Interviewer: The target is a helix-turn-helix protein from Bacillales, possibly a single domain of it.
The target's sequence: MFGLGKPRSKFGKWLDKKGIKQQWVAEKSKVSRGTISQLAIDDSRSPTYKNAVKLIKVLREIDPSIRADQFWDI
The starting nanobody, numbered straight along the chain: QVQLQESGGGLVQAGGSLRLSCAASGQTSKLAAMGWFRQAPGKEREFVALILKRGGIPYYADSVQGRFTISRDNAETTVYLQMNSLKPEDTAVYYCAASTTGNIFLEEDYSYWGQGTQVTVSS

Predicted complex (target, then binder):
Amino acid sequence: MFGLGKPRSKFGKWLDKKGIKQQWVAEKSKVSRGTISQLAIDDSRSPTYKNAVKLIKVLREIDPSIRADQFWDI
Amino acid sequence: QVQLQESGGGLVQAGGSLRLSCAASGQTSKLAAMGWFRQAPGKEREFVALILKRGGIPYYADSVQGRFTISRDNAETTVYLQMNSLKPEDTAVYYCAASTTGNIFLEEDYSYWGQGTQVTVSS
């Protein structure tokens, strides 16, 4: 189900693999849907520190072993 | 296996400057990031600044952006925090912290901590 007609970053591929909707991530993390969409299609985009904190907390509810460097060049 | 020792804290008047140092020893080749957190009395510990081993890329909390600068020595085992234009709100115990993984964004991602150094900014 990966890459359903649009490019995917590592972050985007992970969400697709887990069946996680971008809208759900936006609601749980309080990060804007637009920001999540951009992160999901562009590997060269890293989140701000504040947004990374919010996102990682949400992702770890699903997989506690998640690391930021799986997705972003930090 | 990694020990962190802070130094450079003290008392300074508002508008003044201080430079904190954090020396890492032990198995330092495994460090991915070093940084600073601070805790004021009665408040939660909060992020201040970090520097990535890779590329020396710094990140800052909004409250210190433009006033504080994080840097490191050439051996990448000592990290400095230059604190300019200090405000009474910067009064806190400052802790050096280090992470050995690509997990750098949450306080819980930091496995090694110093004992802290007091910074007091008088008005």
């Amino acid at each position: 189900m990966f890459g359903l007609g649009k490019p995917r970053s590592k972050f985007g591929k992970w969400l697709d693999k887990k069946g996680i909707k971008q809208q759900w991530v936006a609601e749980k993390s309080k990060v804007s849907r637009g920001t999540i969409s951009q992160l999901a299609i562009d590997d060269s985009r890293s989140p701000t520190y504040k947004n990374a904190v919010k996102l990682i907390k949400v992702l770890r509810e699903i997989d506690p072993s998640i690391r930021a460097d799986q997705f972003w060049d930090i | 296996q990694v020990q962190l020792q802070e130094s450079g804290g003290g008392l300074v008047q508002a508008g003044g400057s201080l430079r904190l140092s954090c020396a890492a020893s032990g198995q330092t080749s495994k460090l991915a990031a070093m940084g600073w957190f601070r805790q004021a009395p009665g408040k939660e510990r909060e992020f201040v600044a970090l520097i990535l081993k890779r590329g020396g890329i710094p990140y800052y909390a909004d409250s210190v952006q433009g006033r504080f600068t994080i840097s490191r020595d050439n051996a990448e085992t000592t990290v400095y925090l230059q604190m300019n234009s200090l405000k009474p709100e910067d009064t806190a115990v400052y802790y050096c912290a280090a992470s050995t993984t690509g997990n750098i964004f949450l306080e819980e991602d930091y496995s090694y901590w110093g004992q802290g150094t007091q910074v007091t900014v008088s008005s």
Every structure and every effect discussed here is computed; no binding measurement enters into it.

Interviewer: The first mutant changes CDR3, the binder's third variable loop. Its Glu108 forms a salt bridge with the target's Arg60. Is Glu108 to Tyr expected to be affinity-enhancing or affinity-reducing?

Designer: Expected to be reducing, by a plain margin, so the starting design stays the reference. The model can't place Tyr108 with confidence, so no new contact can be named. The likely reason is charge: tyrosine is neutral and can't replace the glutamate's ionic pairing with Arg60.

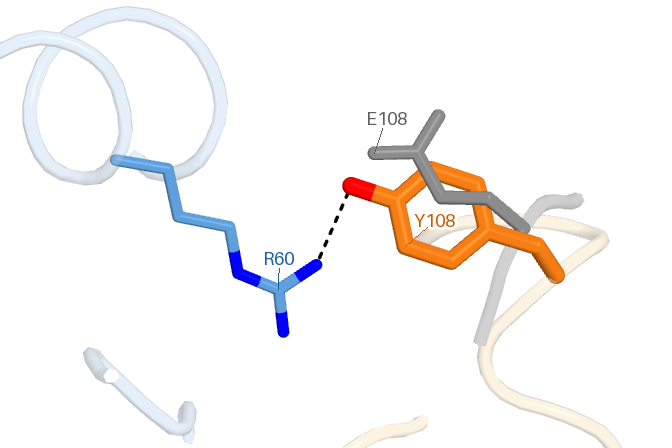
Glu108 to Tyr near the target's Arg60, with the old side chain in gray, the new one in orange and the target in blue. Each close-up shows one of several predicted models, with close polar atoms joined by dashes; the description keeps to bonds found in a majority of the models.

Interviewer: Next is CDR2, the second variable loop. The binder's Leu52 lies against the target's Ile74, one greasy side chain on another. Would Leu52 to Gly disrupt binding to the target?

Designer: No, it is predicted to enhance binding, plainly so, and this mutant becomes the reference. Gly52 itself only grazes Ile74. Elsewhere, the binder's Asn103 now rests on the target's Arg60, but several contacts go: Arg54's salt bridge with Asp73, Phe105's contact with Ile74 and Leu106's with Ile56. On paper that is more lost than gained, so the contacts don't explain the improvement.

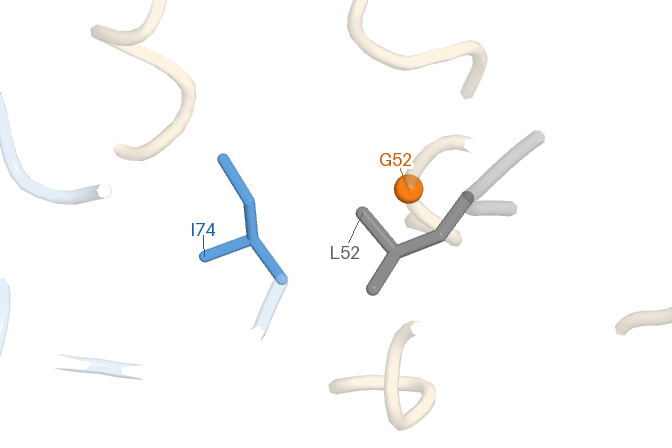
Leu52 to Gly beside the target's Ile74.

Interviewer: Now two mutations together, Leu50 to Ile in CDR2 and Phe105 to Ile in CDR3. Leu50 sits against the target's Tyr49. Phe105 hydrogen-bonds to Tyr49 through its own backbone, while its ring covers Tyr49, Ala52, Ala68 and Trp72. Does the pair help or hurt?

Designer: It hurts, according to the predictions, and plainly. The reference stays as it was. Neither isoleucine is placed reliably. Losing the aromatic ring at 105 may leave that greasy patch less well covered, but the mutations came together, so the drop can't be assigned to either one.

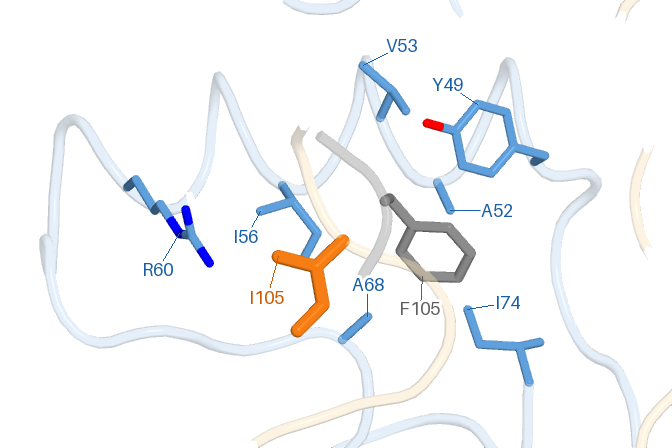
Phe105 to Ile among the target residues Tyr49, Ala52, Val53, Ile56, Arg60, Ala68 and Ile74.

Interviewer: Hey, Gly102 to Asp: good idea or bad idea for binding? This CDR3 glycine has no side chain, but its backbone hydrogen-bonds with the backbone of the target's Ala68 and Asp69.

Designer: Bad idea; predicted binding drops a long way, and the reference is unchanged. The model gives no trustworthy position for Asp102. My inference is about size: where two backbones meet this closely, there may be little room for any side chain.

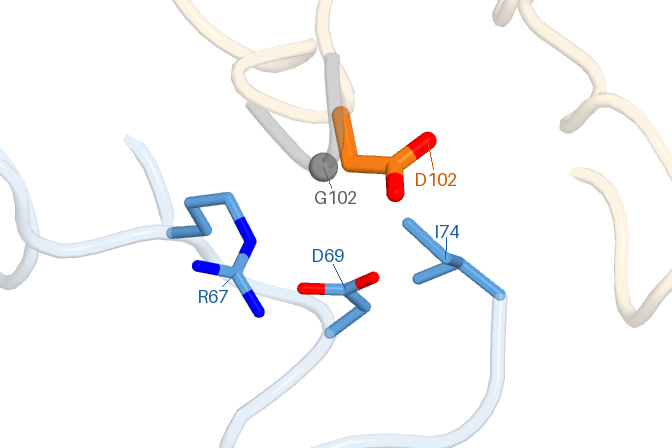
Gly102 to Asp near the target's Arg67, Asp69 and Ile74.

Interviewer: Back to CDR2. The binder's Gly55 has no lasting contact with the target. Does Gly55 to Asn favour binding or disfavour it?

Designer: It favours it, the predictions say, by a plain margin, and the mutant becomes the new reference. Asn55's side chain hydrogen-bonds to the backbone of the target's Asp73 and also lies against Asp73 and Ile74. The binder's Arg54 regains its salt bridge with Asp73, while Asn103 loses its contact with Arg60. The likely reason is that asparagine brings a polar side chain able to hydrogen-bond, where glycine had none.

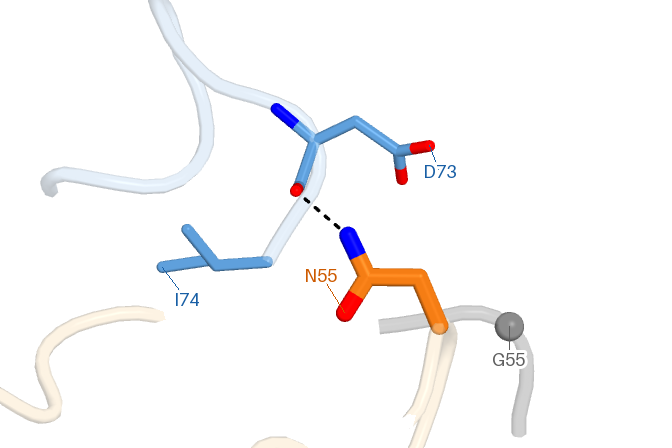
Gly55 to Asn beside the target's Asp73 and Ile74.

Interviewer: Another pair: Pro58 to Thr in CDR2 and Gly102 to Ala in CDR3. Pro58 has no lasting contact with the target, and Gly102 still makes its backbone hydrogen bonds with Ala68 and Asp69. Is the pair expected to be affinity-enhancing or affinity-reducing?

Designer: Expected to be reducing, plainly, so the reference holds. Thr58 touches nothing lasting either. Ala102 now lies against the target's Asp69 and Ile74, but the backbone hydrogen bonds are gone. The binder's Ile57 picks up Ile74, and Asn103 loses a hydrogen bond to the backbone of Ile66. The lost backbone bonding is a plausible cost, though this mutant alone can't say which mutation is responsible.

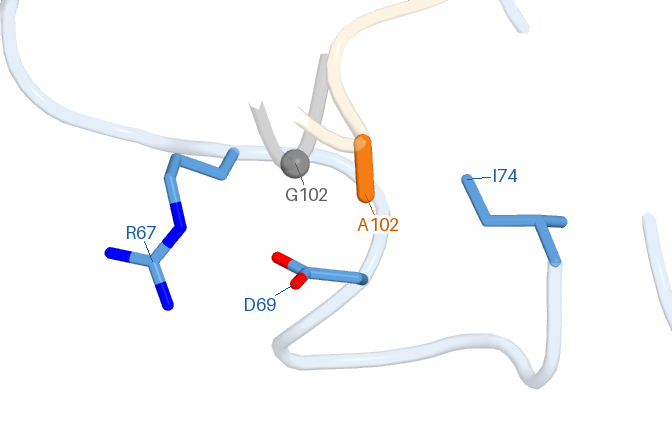
Gly102 to Ala, from the mutant that also changes Pro58, near the target's Arg67, Asp69 and Ile74.

Interviewer: Then take the alanine by itself, with Pro58 left alone. Would Gly102 to Ala disrupt binding to the target, given those same backbone hydrogen bonds?

Designer: Yes, binding is predicted to be disrupted, and by a large margin. The reference stays. So the alanine is enough to do harm without the threonine. Its position isn't confidently modelled, but even one small methyl group may be too much bulk here.

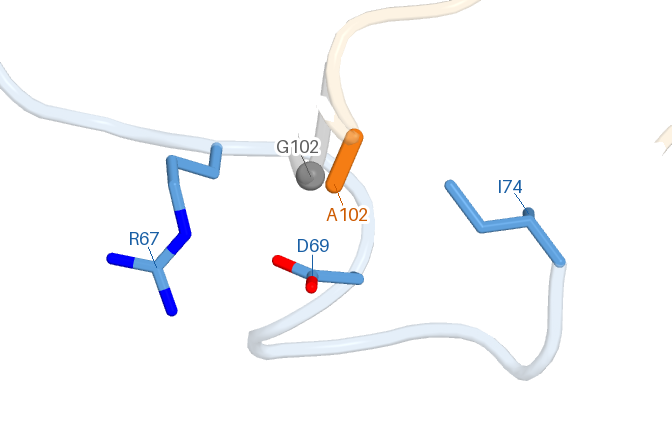
Gly102 to Ala as a single mutation, with the target's Arg67, Asp69 and Ile74.

Interviewer: Two positions along, the binder's Ile104 lies against the target's Ile74. Does Ile104 to Thr help or hurt?

Designer: It hurts, and the predicted loss is large. The reference is kept. Thr104 has no dependable placement in the model. Threonine is close to isoleucine in shape but more polar, which probably makes it a poorer partner for a greasy residue like Ile74.

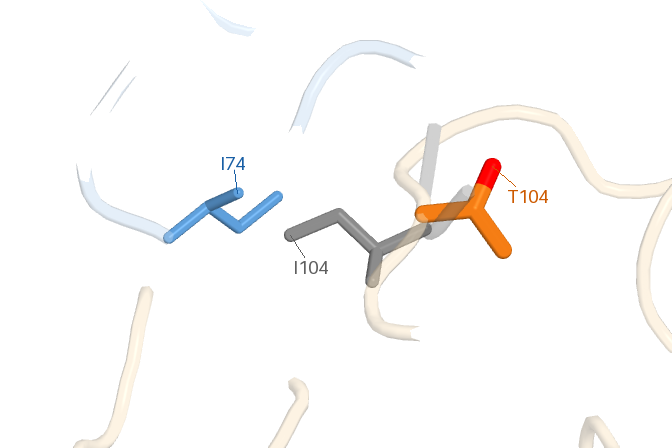
Ile104 to Thr facing the target's Ile74.

Interviewer: Hey, Phe105 to Leu: good idea or bad idea for binding? In the reference, the phenylalanine's backbone hydrogen-bonds to the target's Tyr49, and its ring covers Tyr49, Ala52 and Ala68.

Designer: Bad idea; predicted binding falls sharply, and the reference doesn't move. Leu105 isn't placed with any certainty. This mutation stands alone, so the loss belongs to it. Leucine is still greasy, which suggests that the flat aromatic ring matters here, and not greasiness alone.

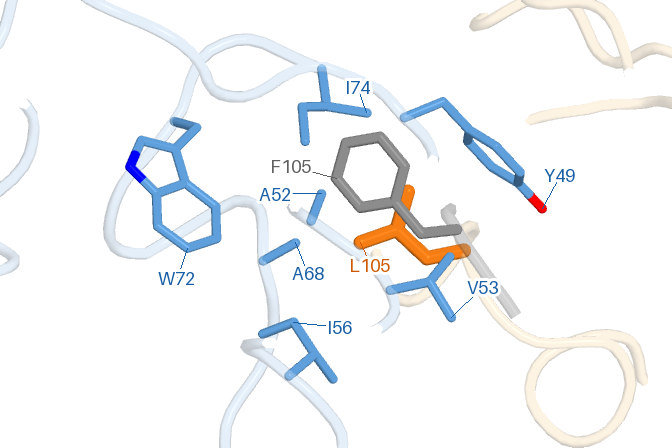
Phe105 to Leu among the target's Tyr49, Ala52, Val53, Ile56, Ala68, Trp72 and Ile74.

Interviewer: At the end of CDR2, the binder's Tyr59 lies against the target's Tyr49. Does Tyr59 to Arg favour binding or disfavour it?

Designer: It disfavours it, in the model's view, by a plain margin, so the reference remains. Arg59 makes only glancing contact with the target's Ser46, Pro47, Tyr49 and Asp73. Arginine has no aromatic ring to set against Tyr49, which may be what is missed. Its positive charge lies near Asp73, but no salt bridge appears.

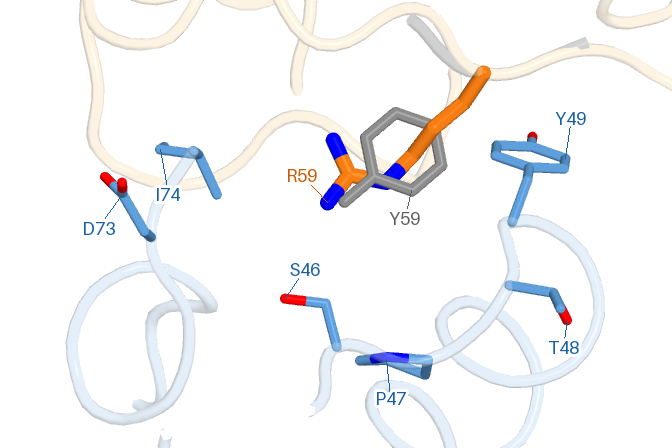
Tyr59 to Arg near the target's Ser46, Pro47, Thr48, Tyr49, Asp73 and Ile74.

Interviewer: The next mutant joins Ile57 to Lys, in CDR2, with Gly102 to Ala. Ile57 just grazes the target's Asp73, and Gly102 makes the backbone hydrogen bonds with Ala68 and Asp69. Is the pair expected to be affinity-enhancing or affinity-reducing?

Designer: Expected to be reducing, and by a lot. The reference stands. Neither new side chain is reliably placed, so there is no sign of the lysine pairing with Asp73. The alanine already carries a large predicted loss by itself, so the lysine's own effect stays unknown.

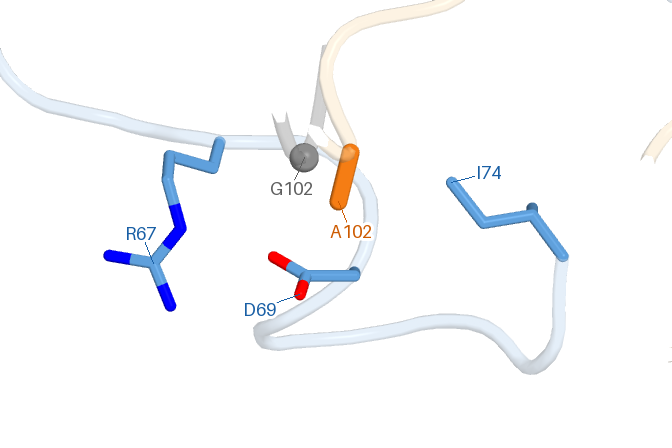
Gly102 to Ala, from the mutant that also changes Ile57, near the target's Arg67, Asp69 and Ile74.

Interviewer: Two CDR3 mutations now, Ile104 to Val and Ser111 to Thr. Ile104 lies against the target's Ile74, and Ser111 has no lasting contact. Would they disrupt binding to the target?

Designer: No, together they are predicted to enhance binding, by a large margin, and this mutant becomes the reference. Val104 keeps the contact with Ile74, as a slightly smaller greasy side chain might. Thr111 still touches nothing lasting. In CDR2, Asn55 now hydrogen-bonds backbone to backbone with Ile74, and Ile57 settles against Asp73 and Ile74. In exchange, Arg54's salt bridge with Asp73 goes, as do Asn55's side-chain hydrogen bond and its contact with Asp73. That reshuffle doesn't account for so large a gain, and the credit can't be divided between the two mutations.

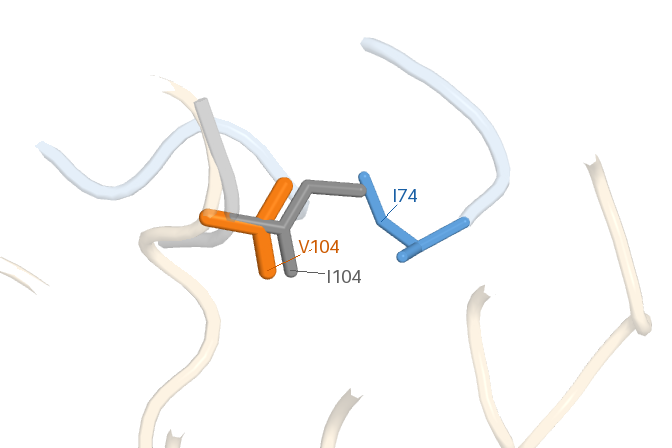
Ile104 to Val against the target's Ile74.

Interviewer: The binder's Gly56, in CDR2, only skims the target's Ile74. Does Gly56 to Thr help or hurt?

Designer: It hurts, by prediction, and plainly. The reference is retained. Thr56 does gain a proper contact with Ile74, but its neighbours pay: Asn55 loses its backbone hydrogen bond with Ile74, and Ile57 comes away from Asp73 and Ile74. The added bulk probably disturbs how the loop sits.

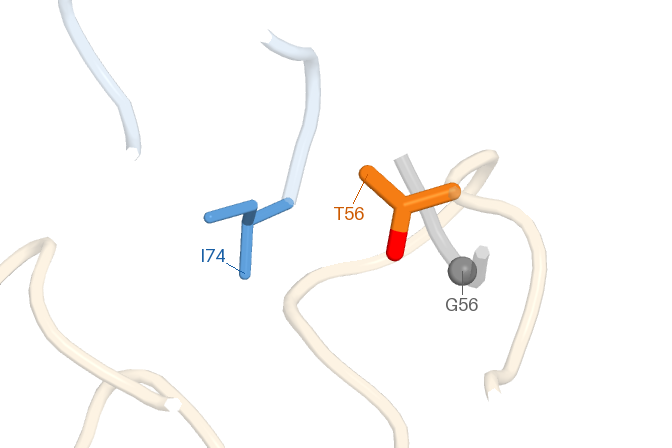
Gly56 to Thr beside the target's Ile74.

Interviewer: Hey, Gly102 to Glu: good idea or bad idea for binding? The glycine still has its backbone hydrogen bonds with the target's Ala68 and Asp69.

Designer: Bad idea; a large drop in binding is predicted, and the reference is untouched. Glu102 ends up against Asp69, negative beside negative, and the backbone hydrogen bonds vanish. The binder's Asn103 also loses its contact with Arg60 and its hydrogen bonds to the backbone of Ile66 and Ala68. Charge repulsion probably adds to the trouble that even a small side chain seems to cause here.

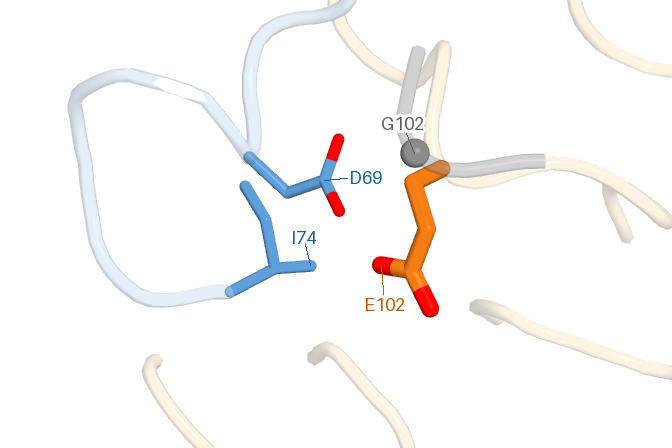
Gly102 to Glu close to the target's Asp69 and Ile74.

Interviewer: The binder's Asp109, in CDR3, forms a salt bridge with the target's Arg60. Does Asp109 to Ile favour binding or disfavour it?

Designer: It disfavours it strongly, if the predictions hold, and the reference stays put. Ile109 can't be placed with confidence. Isoleucine carries no charge, so the salt bridge with Arg60 can't form, and that is the likeliest reason.

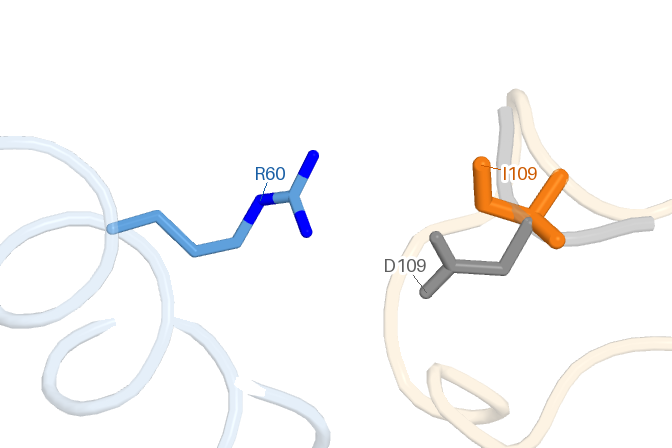
Asp109 to Ile near the target's Arg60.

Interviewer: Another pair: Tyr59 to Glu in CDR2 and Phe105 to Tyr in CDR3. In the present reference, Tyr59's side chain hydrogen-bonds to the backbone of the target's Asp73. Phe105 has its backbone hydrogen bond to Tyr49 and covers Tyr49, Ala52, Ala68, Trp72 and Ile74. Is the pair expected to be affinity-enhancing or affinity-reducing?

Designer: Expected to be reducing, by a large margin, so the reference is unchanged. Tyr105 does most of the phenylalanine's work: it keeps the backbone hydrogen bond and gains Val53, though it loses Trp72. Glu59 merely brushes Tyr49. Arg54 regains its salt bridge with Asp73 and Asn55 lies against Ile74, but Ile57 loses both its contacts and Gly102 its hydrogen bond with Ala68. A negative glutamate near Asp73 looks unfavourable, though the pair doesn't isolate it.

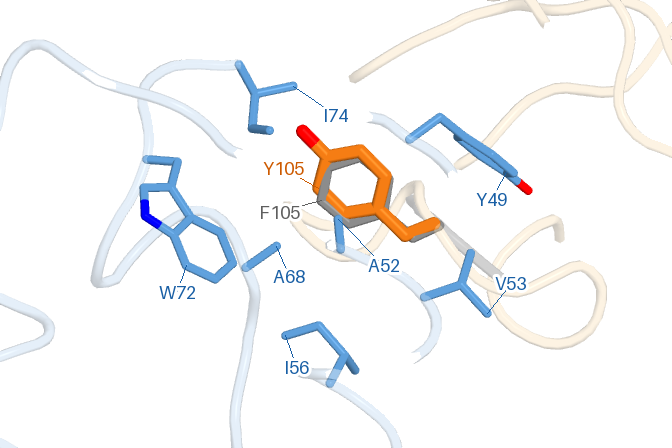
Phe105 to Tyr among the target's Tyr49, Ala52, Val53, Ile56, Ala68, Trp72 and Ile74.

Interviewer: Now Tyr59 to Phe with Asn103 to Thr, in CDR3. Tyr59 hydrogen-bonds to the backbone of Asp73. Asn103's side chain hydrogen-bonds to Arg60 and to the backbone of Ile66 and Ala68, and lies against Arg60 and Arg67. Would this pair disrupt binding to the target?

Designer: Yes, a large disruption is predicted, and the reference stays. Neither new side chain has a reliable position. Phenylalanine lacks tyrosine's hydroxyl, so the side-chain hydrogen bond to Asp73 can't be made. How much of the loss comes from that, and how much from the threonine, is open.

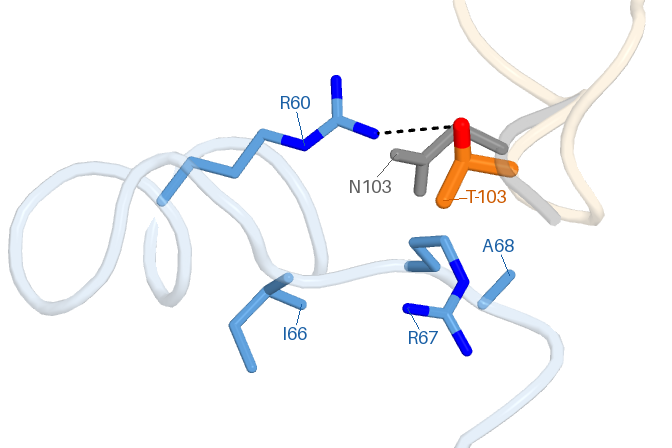
Asn103 to Thr near the target's Arg60, Ile66, Arg67 and Ala68.

Interviewer: And Gly56 to Ala with Tyr59 to Ile, both in CDR2? Gly56 skims the target's Ile74, and Tyr59 hydrogen-bonds to the backbone of Asp73. Do they help or hurt?

Designer: They hurt, with a large predicted loss, and the reference is kept. Ala56 now lies against Ile74, Ile59 against Tyr49, and the binder's Lys53 gains a backbone hydrogen bond with Ile74. But Asn55 loses its own, and Ile57 lets go of Asp73 and Ile74. Isoleucine's side chain also can't hydrogen-bond as tyrosine's did, a plausible part of the cost, though the two mutations aren't separated.

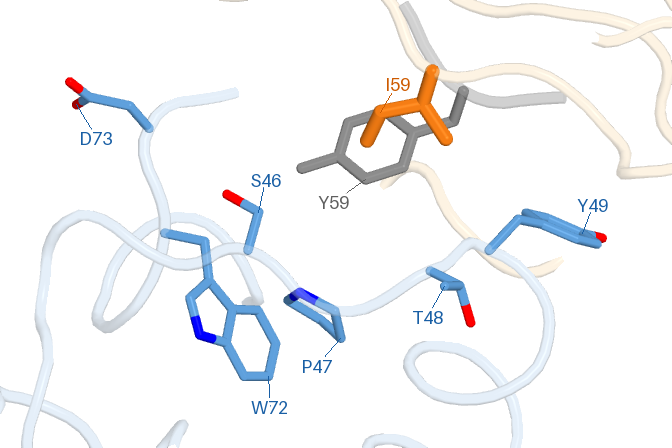
Tyr59 to Ile near the target's Ser46, Pro47, Thr48, Tyr49, Trp72 and Asp73.

Interviewer: Which design comes out on top?

Designer: The reference set by the Ile104 to Val and Ser111 to Thr mutant. It also carries Leu52 to Gly and Gly55 to Asn, and it is predicted to be far better than the start, with moderate confidence in its modelled interface.
The final nanobody: QVQLQESGGGLVQAGGSLRLSCAASGQTSKLAAMGWFRQAPGKEREFVALIGKRNGIPYYADSVQGRFTISRDNAETTVYLQMNSLKPEDTAVYYCAASTTGNVFLEEDYTYWGQGTQVTVSS

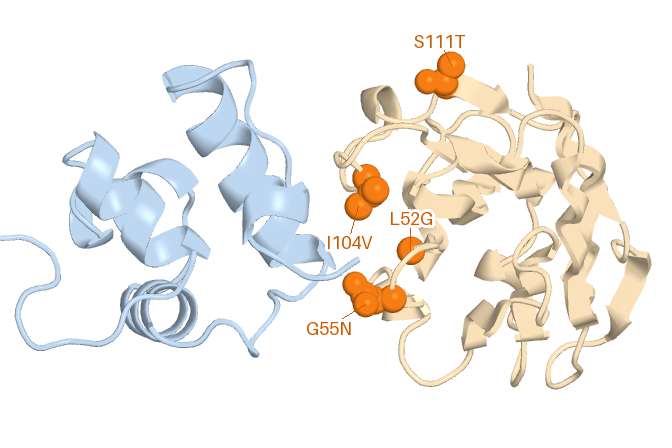
The whole final complex, with the target in pale blue, the binder in pale orange and the side chains that differ from the start as orange spheres.

Interviewer: So what does this target want from a binder?

Designer: The predictions favour a CDR3 that does three jobs. Position 105 wants an aromatic side chain over the target's greasy patch around Tyr49, Ala52 and Ala68. Phenylalanine serves, leucine fails alone, and tyrosine was tried only alongside another mutation. Position 104 wants a purely greasy side chain against Ile74: isoleucine or valine, not threonine. Positions 108 and 109 want acids facing Arg60, since an uncharged replacement at either one is predicted to cost binding.

Interviewer: And the glycines?

Designer: Keep Gly102. Alanine, aspartate and glutamate each do large predicted harm there as single mutations. Gly56 also looks best left bare: threonine hurts alone, and alanine appears only in a losing pair. Glycine is favoured at 52 too, for reasons the contacts don't show. Position 55 is the opposite case, where asparagine beats glycine by reaching Asp73 and Ile74.

Interviewer: What remains uncertain?

Designer: Tyr59 seems worth keeping, but only arginine was tested there alone. Asn103 makes many contacts around Arg60, yet its one replacement came in a pair, as did Leu50's. Phe47 and Leu106 touch the target but were never varied. Overall, the predictions advise against bulk where the backbones meet, negative charge beside Asp69, and giving up the acids that face Arg60.